# Shaping a nanobody against an archaeal NADH dehydrogenase

The target is an NADH dehydrogenase from Nitrososphaerota, possibly just one domain of it.

Target sequence: MSTKREDILDVAYFIRDELGYDHAESVAGVDYPDSKEIEIVYHLSSYTDEQKESQILSLATRVPREDIPHPGKDRSRTPTLRDVFYSVEFHERECFEMFGVYFEGHPDNRRLLLPEDWADIPPFRKDFKIKGR

Starting nanobody: QVQLVESGGGLVQPGGSLRLSCAASGSSISDYYVGWYRQAPGEQRESVASMLTDGSTKYADSVKGRFTISRDNAKNTVALQMNSLKPEDTAVYYCHALYLTDSDAKFYWGQGTQVTVSS

The predicted pose of the binder on its target:
């Protein structure tokens, strides 16, 4: 199922609290260059409801796709679901790195960017290989 | 497009009662998951009560036995009866409706109504 990114946090809380899907098995990014969108798909399950065993619910949203991403400063952003499903924290970071989608409120985005900006972010982002690749 | 308007909030003493009402317009909410969330200053939103399309209900532990959600599909309304109110129940209360299918999820909120429980 799909929802607007403005609603995804509220829908995620509802799915967890009222429908009993309390675990995220995976998070996938899908690039749609033709429609200029990136889709984020959360695959949800229940660890606590035996009647939902083997039932996977897909919750998706779409964000604008930028040809040249500026994560944190462009429209390619959606609220993090880390506080709803703690298991998505690493998967959302992977989507950030792979697709340039910024997850608003993600704890590692803020903390890891500071250390990476200081130690590990290459000063060469100004020299992006998009020119010579 | 669904529009939700809450009413019935106000100031009440501890132990008192209030009945919140939510009028929906634009579409029938009979096929919607409906409910009430609340938010106190500096807090995250908390689900208080919800009703599935089949009429089954769920309540937060903090309000079980005190609050009752009801729906009137003919009037296109949702209500929250709040009894034995405590100062901790002070918050803005939001009606919500969720239309959920295999392919789509559409979430609607009202503007909220203030409930204040104070001596």
């Amino acid at each position: 199922m799909s929802t607007k990114r403005e609603d995804i946090l509220d829908v995620a809380y509802f799915i967890r609290d009222e429908l009993g899907y309390d675990h995220a098995e995976s998070v996938a990014g899908v690039d749609y260059p033709d429609s200029k969108e990136i889709e984020i798909v959360y695959h949800l399950s229940s660890y606590t409801d035996e009647q939902k065993e083997s039932q996977i619910l897909s919750l998706a949203t779409r964000v604008p796709r930028e040809d040249i991403p500026h994560p944190g400063k462009d429209r390619s952003r959606t609220p993090t679901l880390r506080d709803v499903f703690y298991s998505v924290e690493f998967h959302e970071r992977e989507c950030f790195e792979m697709f340039g989608v910024y997850f608003e409120g993600h704890p590692d985005n803020r903390r890891l960017l500071l250390p990476e900006d200081w130690a590990d972010i290459p000063p060469f982002r100004k020299d992006f290989k998009i020119k010579g690749r | 497009q669904v529009q939700l308007v809450e009413s019935g909030g106000g100031l009440v003493q501890p132990g008192g009662s209030l009945r919140l009402s939510c009028a929906a317009s634009g579409s029938s909410i009979s096929d919607y998951y409906v409910g009430w969330y609340r938010q106190a200053p500096g807090e995250q939103r908390e689900s208080v009560a919800s009703m599935l399309t089949d009429g089954s209900t769920k309540y937060a532990d903090s309000v079980k036995g005190r609050f009752t959600i009801s729906r009137d599909n003919a009037k296109n309304t949702v209500a929250l009866q709040m009894n034995s109110l405590k100062p901790e129940d002070t918050a803005v209360y939001y009606c919500h409706a969720l239309y959920l299918t295999d392919s789509d999820a559409k979430f609607y909120w009202g503007q909220g109504t203030q409930v204040t429980v104070s001596s």

The site combines the target's N-terminal loop (M1, S2, T3) with a helical stretch offering nonpolar V11, F14 and L19 and acidic D7, D10, D17 and E18. The nanobody meets it with its binding loops, CDR1 to CDR3, and its framework. Numbering runs sequentially along each chain, without an antibody scheme, and every change is in the binder. All structures and binding outcomes here are computed predictions, not observations.

## 1. L98E and L100M

With CDR3 changes L98E and L100M, predicted binding is weaker than for the starting design. The original leucines rest against target F14 and M1, respectively, but the candidate cannot be placed reliably. Burying a glutamate beside an aromatic ring could be costly, though the pair does not isolate that effect. Neither change is kept.

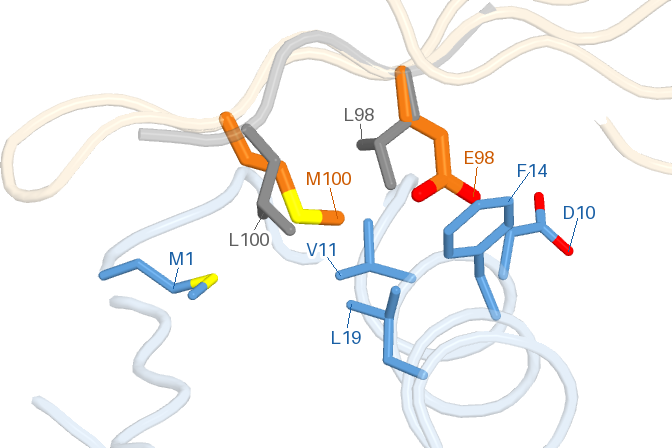
L98E and L100M laid onto the earlier pose near target M1, D10, V11, F14 and L19, with old side chains gray, new ones orange and target residues blue. Throughout, dashed lines are the polar contacts of just the one model drawn; some don't hold up in repeat predictions, and the text doesn't count them.

## 2. L98V, D102E and D104G

The CDR3 combination L98V, D102E and D104G is expected to hurt. Previously, L98 touches target F14, D102 forms a backbone hydrogen bond with target M1, and D104 grazes target M1 and S2. Glycine might loosen the loop, but no dependable pose emerges to show what happens. The starting design stays.

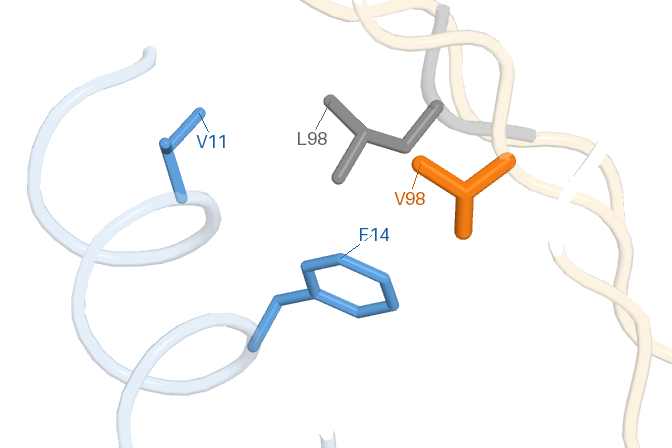
L98V with target V11 and F14.

## 3. L100M

L100M alone outperforms the starting design in silico. Leucine contacts target M1, while methionine also reaches target L19, although binder F107 loses contact with target V11. The longer, flexible side chain plausibly spans this nonpolar patch better. This becomes the best design so far, and it points to L98E as the likely liability in candidate 1.

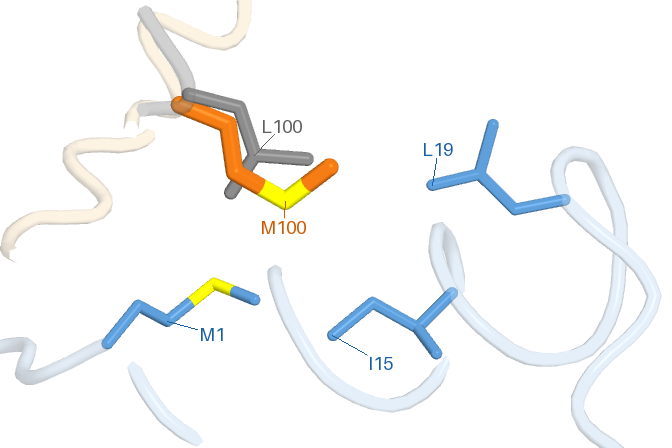
L100M with target M1, I15 and L19.

## 4. K58R

K58R, in CDR2, leaves predicted binding about the same. Lysine hydrogen-bonds to the backbone of target E18, whereas arginine forms a salt bridge with that residue's side chain. Pairing charges means giving up interactions with water, which may explain the even trade. K58 stays.

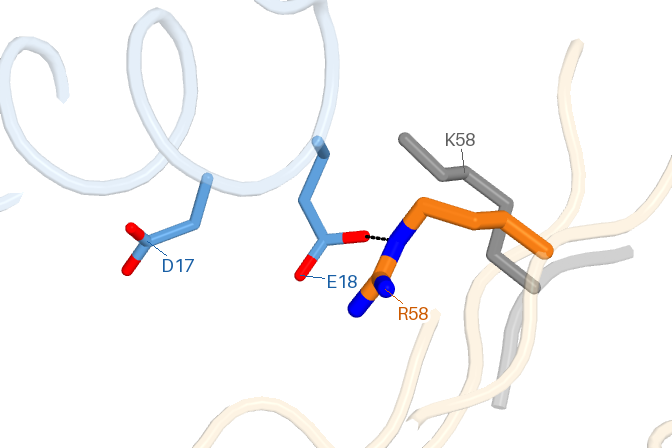
K58R with target D17 and E18.

## 5. S103K, A105S and K106R

Carrying S103K, A105S and K106R in CDR3, this candidate is expected to be a much weaker binder. In the best design so far, S103 and A105 make backbone hydrogen bonds to target S2. A105 also bonds to target T3 and nestles against target M1 and V11, while K106 skims target D7. The candidate has no trustworthy pose, so disruption of this pairing is only a guess. All three are dropped.

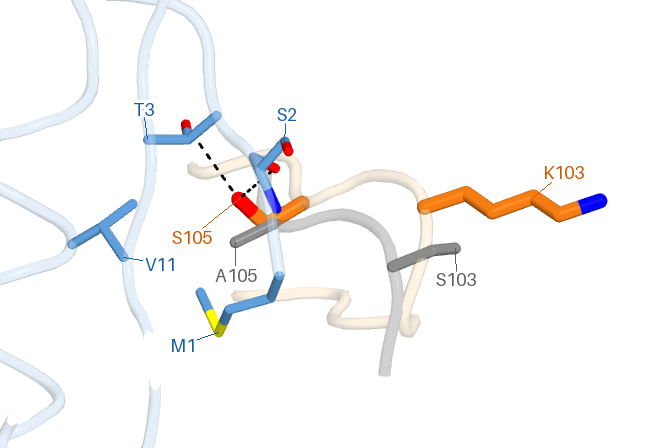
A105S and S103K with target M1, S2, T3 and V11.

## 6. S50M, K58L, M100L and T101Q

Together, S50M and K58L in CDR2 and M100L and T101Q in CDR3 are predicted to bind far more weakly. S50 and K58 normally donate hydrogen bonds to target E18, which their nonpolar replacements cannot do. M100 lies against target M1 and L19, and T101 only brushes target M1. Leaving E18 short of partners is a plausible cause, but the candidate's placement is uncertain. Nothing is kept.

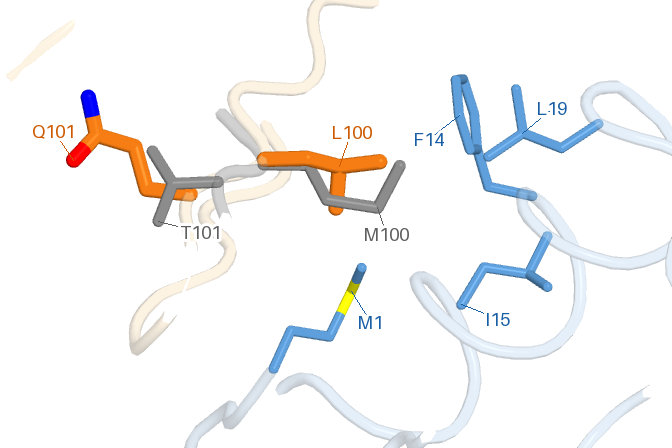
M100L and T101Q with target M1, F14, I15 and L19.

## 7. A105S

On its own, A105S in CDR3 greatly underperforms the best design so far in silico. Alanine's methyl group sits against target M1 and V11 while its backbone bonds to target S2 and T3. No reliable pose is found with serine, whose hydroxyl may lack a partner in this version of the loop. This change could be enough to account for candidate 5. A105 stays.

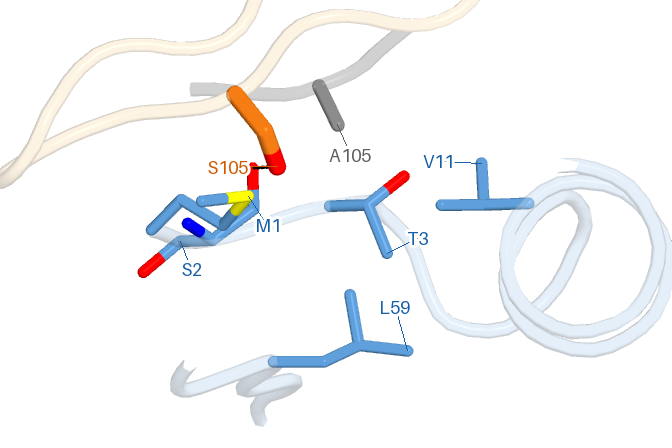
A105S with target M1, S2, T3, V11 and L59.

## 8. Y33H and T101N

Pairing Y33H in CDR1 with T101N in CDR3 is expected to help. Histidine keeps tyrosine's contact with target F14, and asparagine, like threonine, only grazes target M1. The gain appears elsewhere: binder L52 now meets target F14 and L19. The smaller ring may let CDR2 approach, although neither change is tested alone. Both are carried forward.

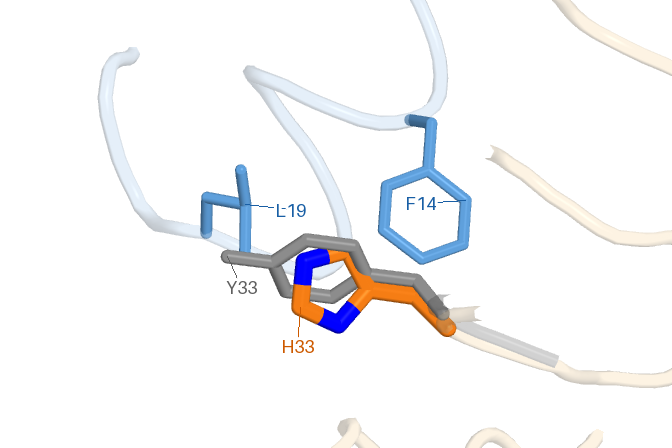
Y33H with target F14 and L19.

## 9. L52F and F107H

Predicted binding is much weaker with L52F in CDR2 and F107H in CDR3. Beforehand, L52 contacts target F14 and L19, and F107 contacts target D10 and F14. Extra bulk on one side of F14 and extra polarity on the other could each interfere, but there is no credible pose to distinguish them. Both are discarded.

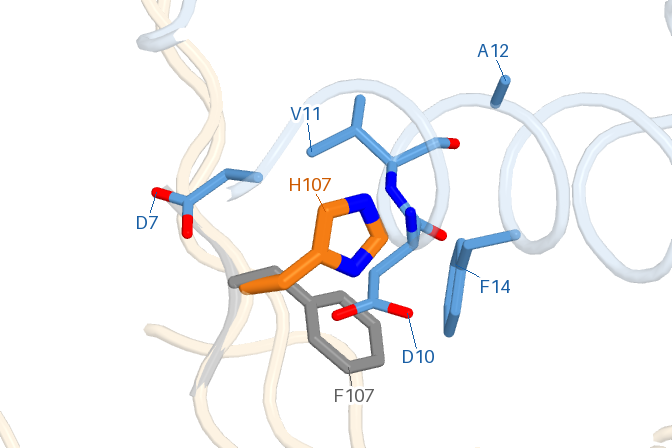
F107H laid onto the earlier pose, with target D7, D10, V11, A12 and F14.

## 10. L52G, M100L, D102I and S103Y

L52G in CDR2, combined with M100L, D102I and S103Y in CDR3, is expected to hurt greatly. Glycine removes the side chain lying against target F14 and L19. The changes also replace M100, which spans target M1, I15 and L19, D102, at the edge of target M1, and S103, backbone-bonded to target S2. Lost nonpolar contact may contribute, but the candidate's position is unresolved. None is kept.

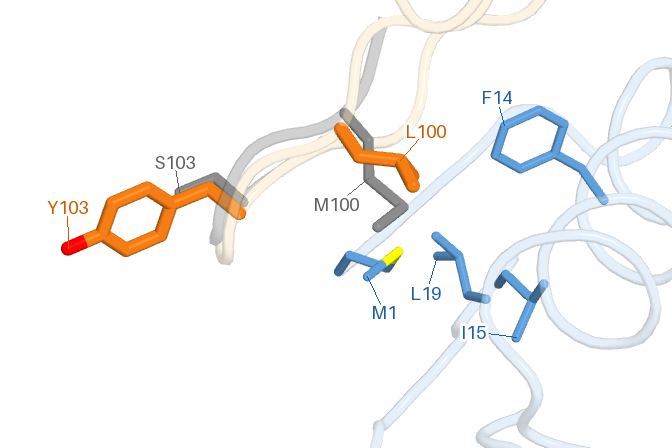
M100L and S103Y with target M1, F14, I15 and L19.

## 11. D102N and F107L

With D102N and F107L in CDR3, the nanobody is predicted to bind more weakly. Position 102 stays marginal to target M1 either way. Phenylalanine at 107 contacts target D10 and F14, whereas leucine contacts target D7 and D10. Less cover for F14 may matter in this setting, though the asparagine could also contribute. The best design so far is unchanged.

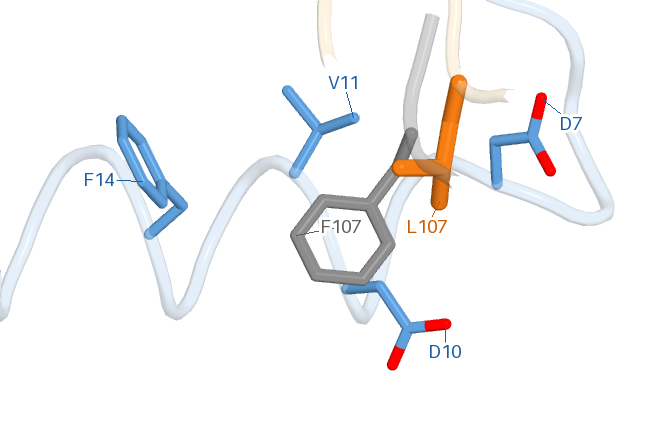
F107L with target D7, D10, V11 and F14.

## 12. H96M, M100L and F107L

The CDR3 set H96M, M100L and F107L is expected to give a stronger binder. M96 retains histidine's contact with target F14, while L100 only skims target M1 and L19, giving up methionine's closer fit. L107 leaves target F14 but now reaches target V11 as well as D7 and D10, and framework W109 gains contact with target D10. Given candidate 11, leucine at 107 seems to depend on its neighbors, perhaps the flexible, nonpolar M96. All three are carried forward.

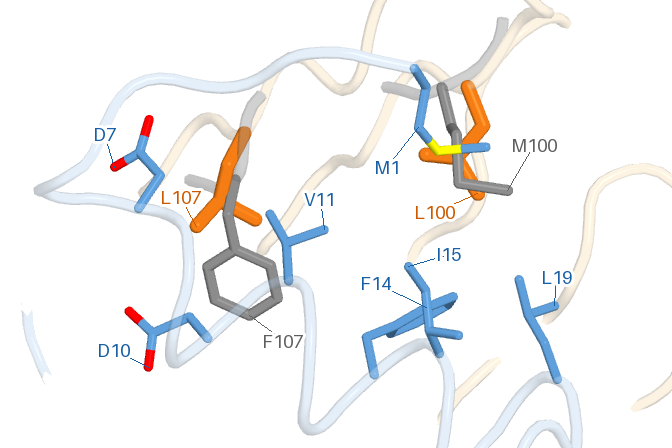
F107L and M100L with target M1, D7, D10, V11, F14, I15 and L19.

## 13. D102F, S103K and L107F

Introducing D102F, S103K and L107F into CDR3 gives a candidate that underperforms in silico. F102 loses the backbone hydrogen bond that D102 now makes to target M1, while K103 preserves the one to target S2. F107 adds target F14 to leucine's contacts, and binder W109 gains a hydrogen bond to target D10. The lost backbone bond may outweigh these gains, but the contacts do not settle it. The changes are dropped.

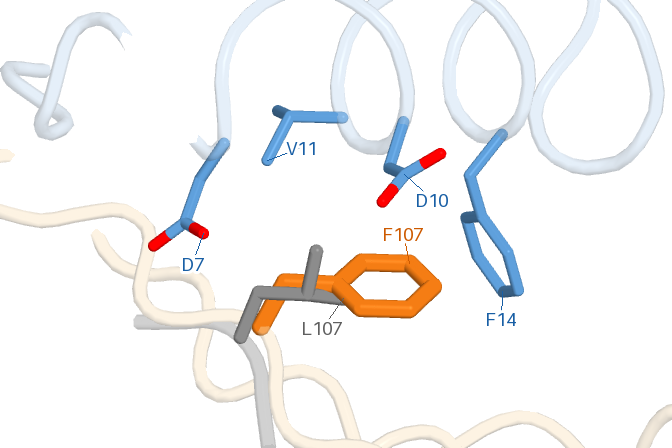
L107F with target D7, D10, V11 and F14.

## 14. L98W, D102N, S103L and D104I

Predicted binding is far weaker after the CDR3 changes L98W, D102N, S103L and D104I. Tryptophan may be too large for the place L98 occupies against target F14. The other changes alter the turn where D102 and S103 bond to the backbone of target M1 and S2, with D104 alongside. No convincing pose is available to test either explanation, and none is kept.

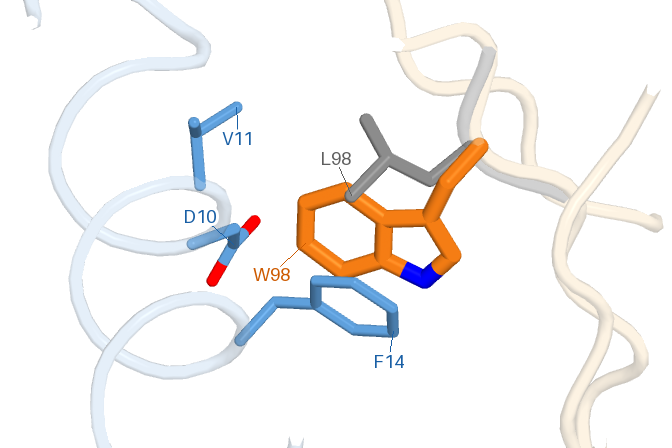
L98W with target D10, V11 and F14.

## 15. K58R, L98A, D102N and A105S

Combining K58R in CDR2 with L98A, D102N and A105S in CDR3 outperforms the best design so far in silico. R58 forms a salt bridge with target E18, replacing lysine's contact there and its bond to the backbone of target D17. Framework Y37 gains a hydrogen bond to E18, while binder S50 fits less closely against it. A98 still touches target F14, which gains binder L100 and loses binder L52.

The loop also rearranges. N102 bonds to target S2 instead of M1, and binder N101 replaces S103 in backbone pairing with S2. S105 loses alanine's contact with target M1, keeps those with S2, T3 and V11, and adds a side-chain hydrogen bond to the S2 backbone. The smaller A98 may permit a shift that satisfies this hydroxyl, which would explain the contrast with candidate 7. No single change can be credited, and all four are kept.

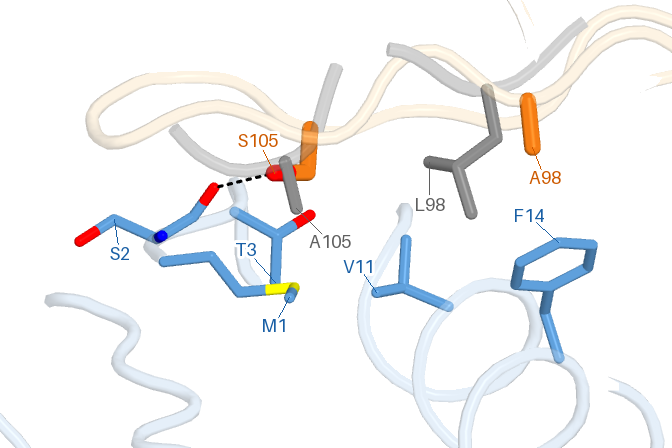
A105S and L98A with target M1, S2, T3, V11 and F14.

## What this target wants

Candidate 15 is the best design overall, with much stronger predicted binding than the start. It carries Y33H, K58R, H96M, L98A, T101N, D102N, A105S and F107L.

Final nanobody: QVQLVESGGGLVQPGGSLRLSCAASGSSISDYHVGWYRQAPGEQRESVASMLTDGSTRYADSVKGRFTISRDNAKNTVALQMNSLKPEDTAVYYCMAAYLNNSDSKLYWGQGTQVTVSS

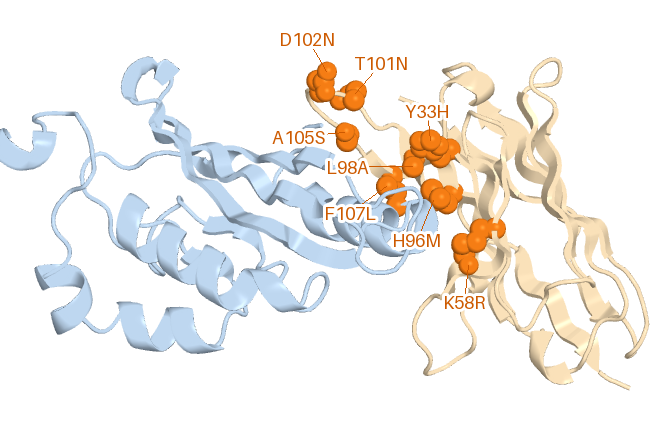
The final complex, with the target pale blue, the binder pale orange and side chains that differ from the start as orange spheres.

The predictions favor surrounding target F14 with small to medium, mostly nonpolar side chains: binder H33, M96, A98, L100 and L107. Binder L52 covers target L19, and L107 extends to target D10 and V11. Target E18 suits hydrogen-bond donors, here binder Y37, S47, S50 and R58, although arginine alone brings no predicted gain over lysine. Target S2 and T3 are held largely through backbone hydrogen bonds, by compact polar residues at binder positions 101, 102 and 105.

The predictions disfavor combinations that put charge or a large ring at binder position 98, replace L52 with glycine or phenylalanine, strip donors from around target E18, or add bulky side chains at binder positions 102 to 104. These cautions come from grouped changes, so individual blame is uncertain. Avoid transferring S105 or L107 in isolation, since each appears in an improved design only with particular companions.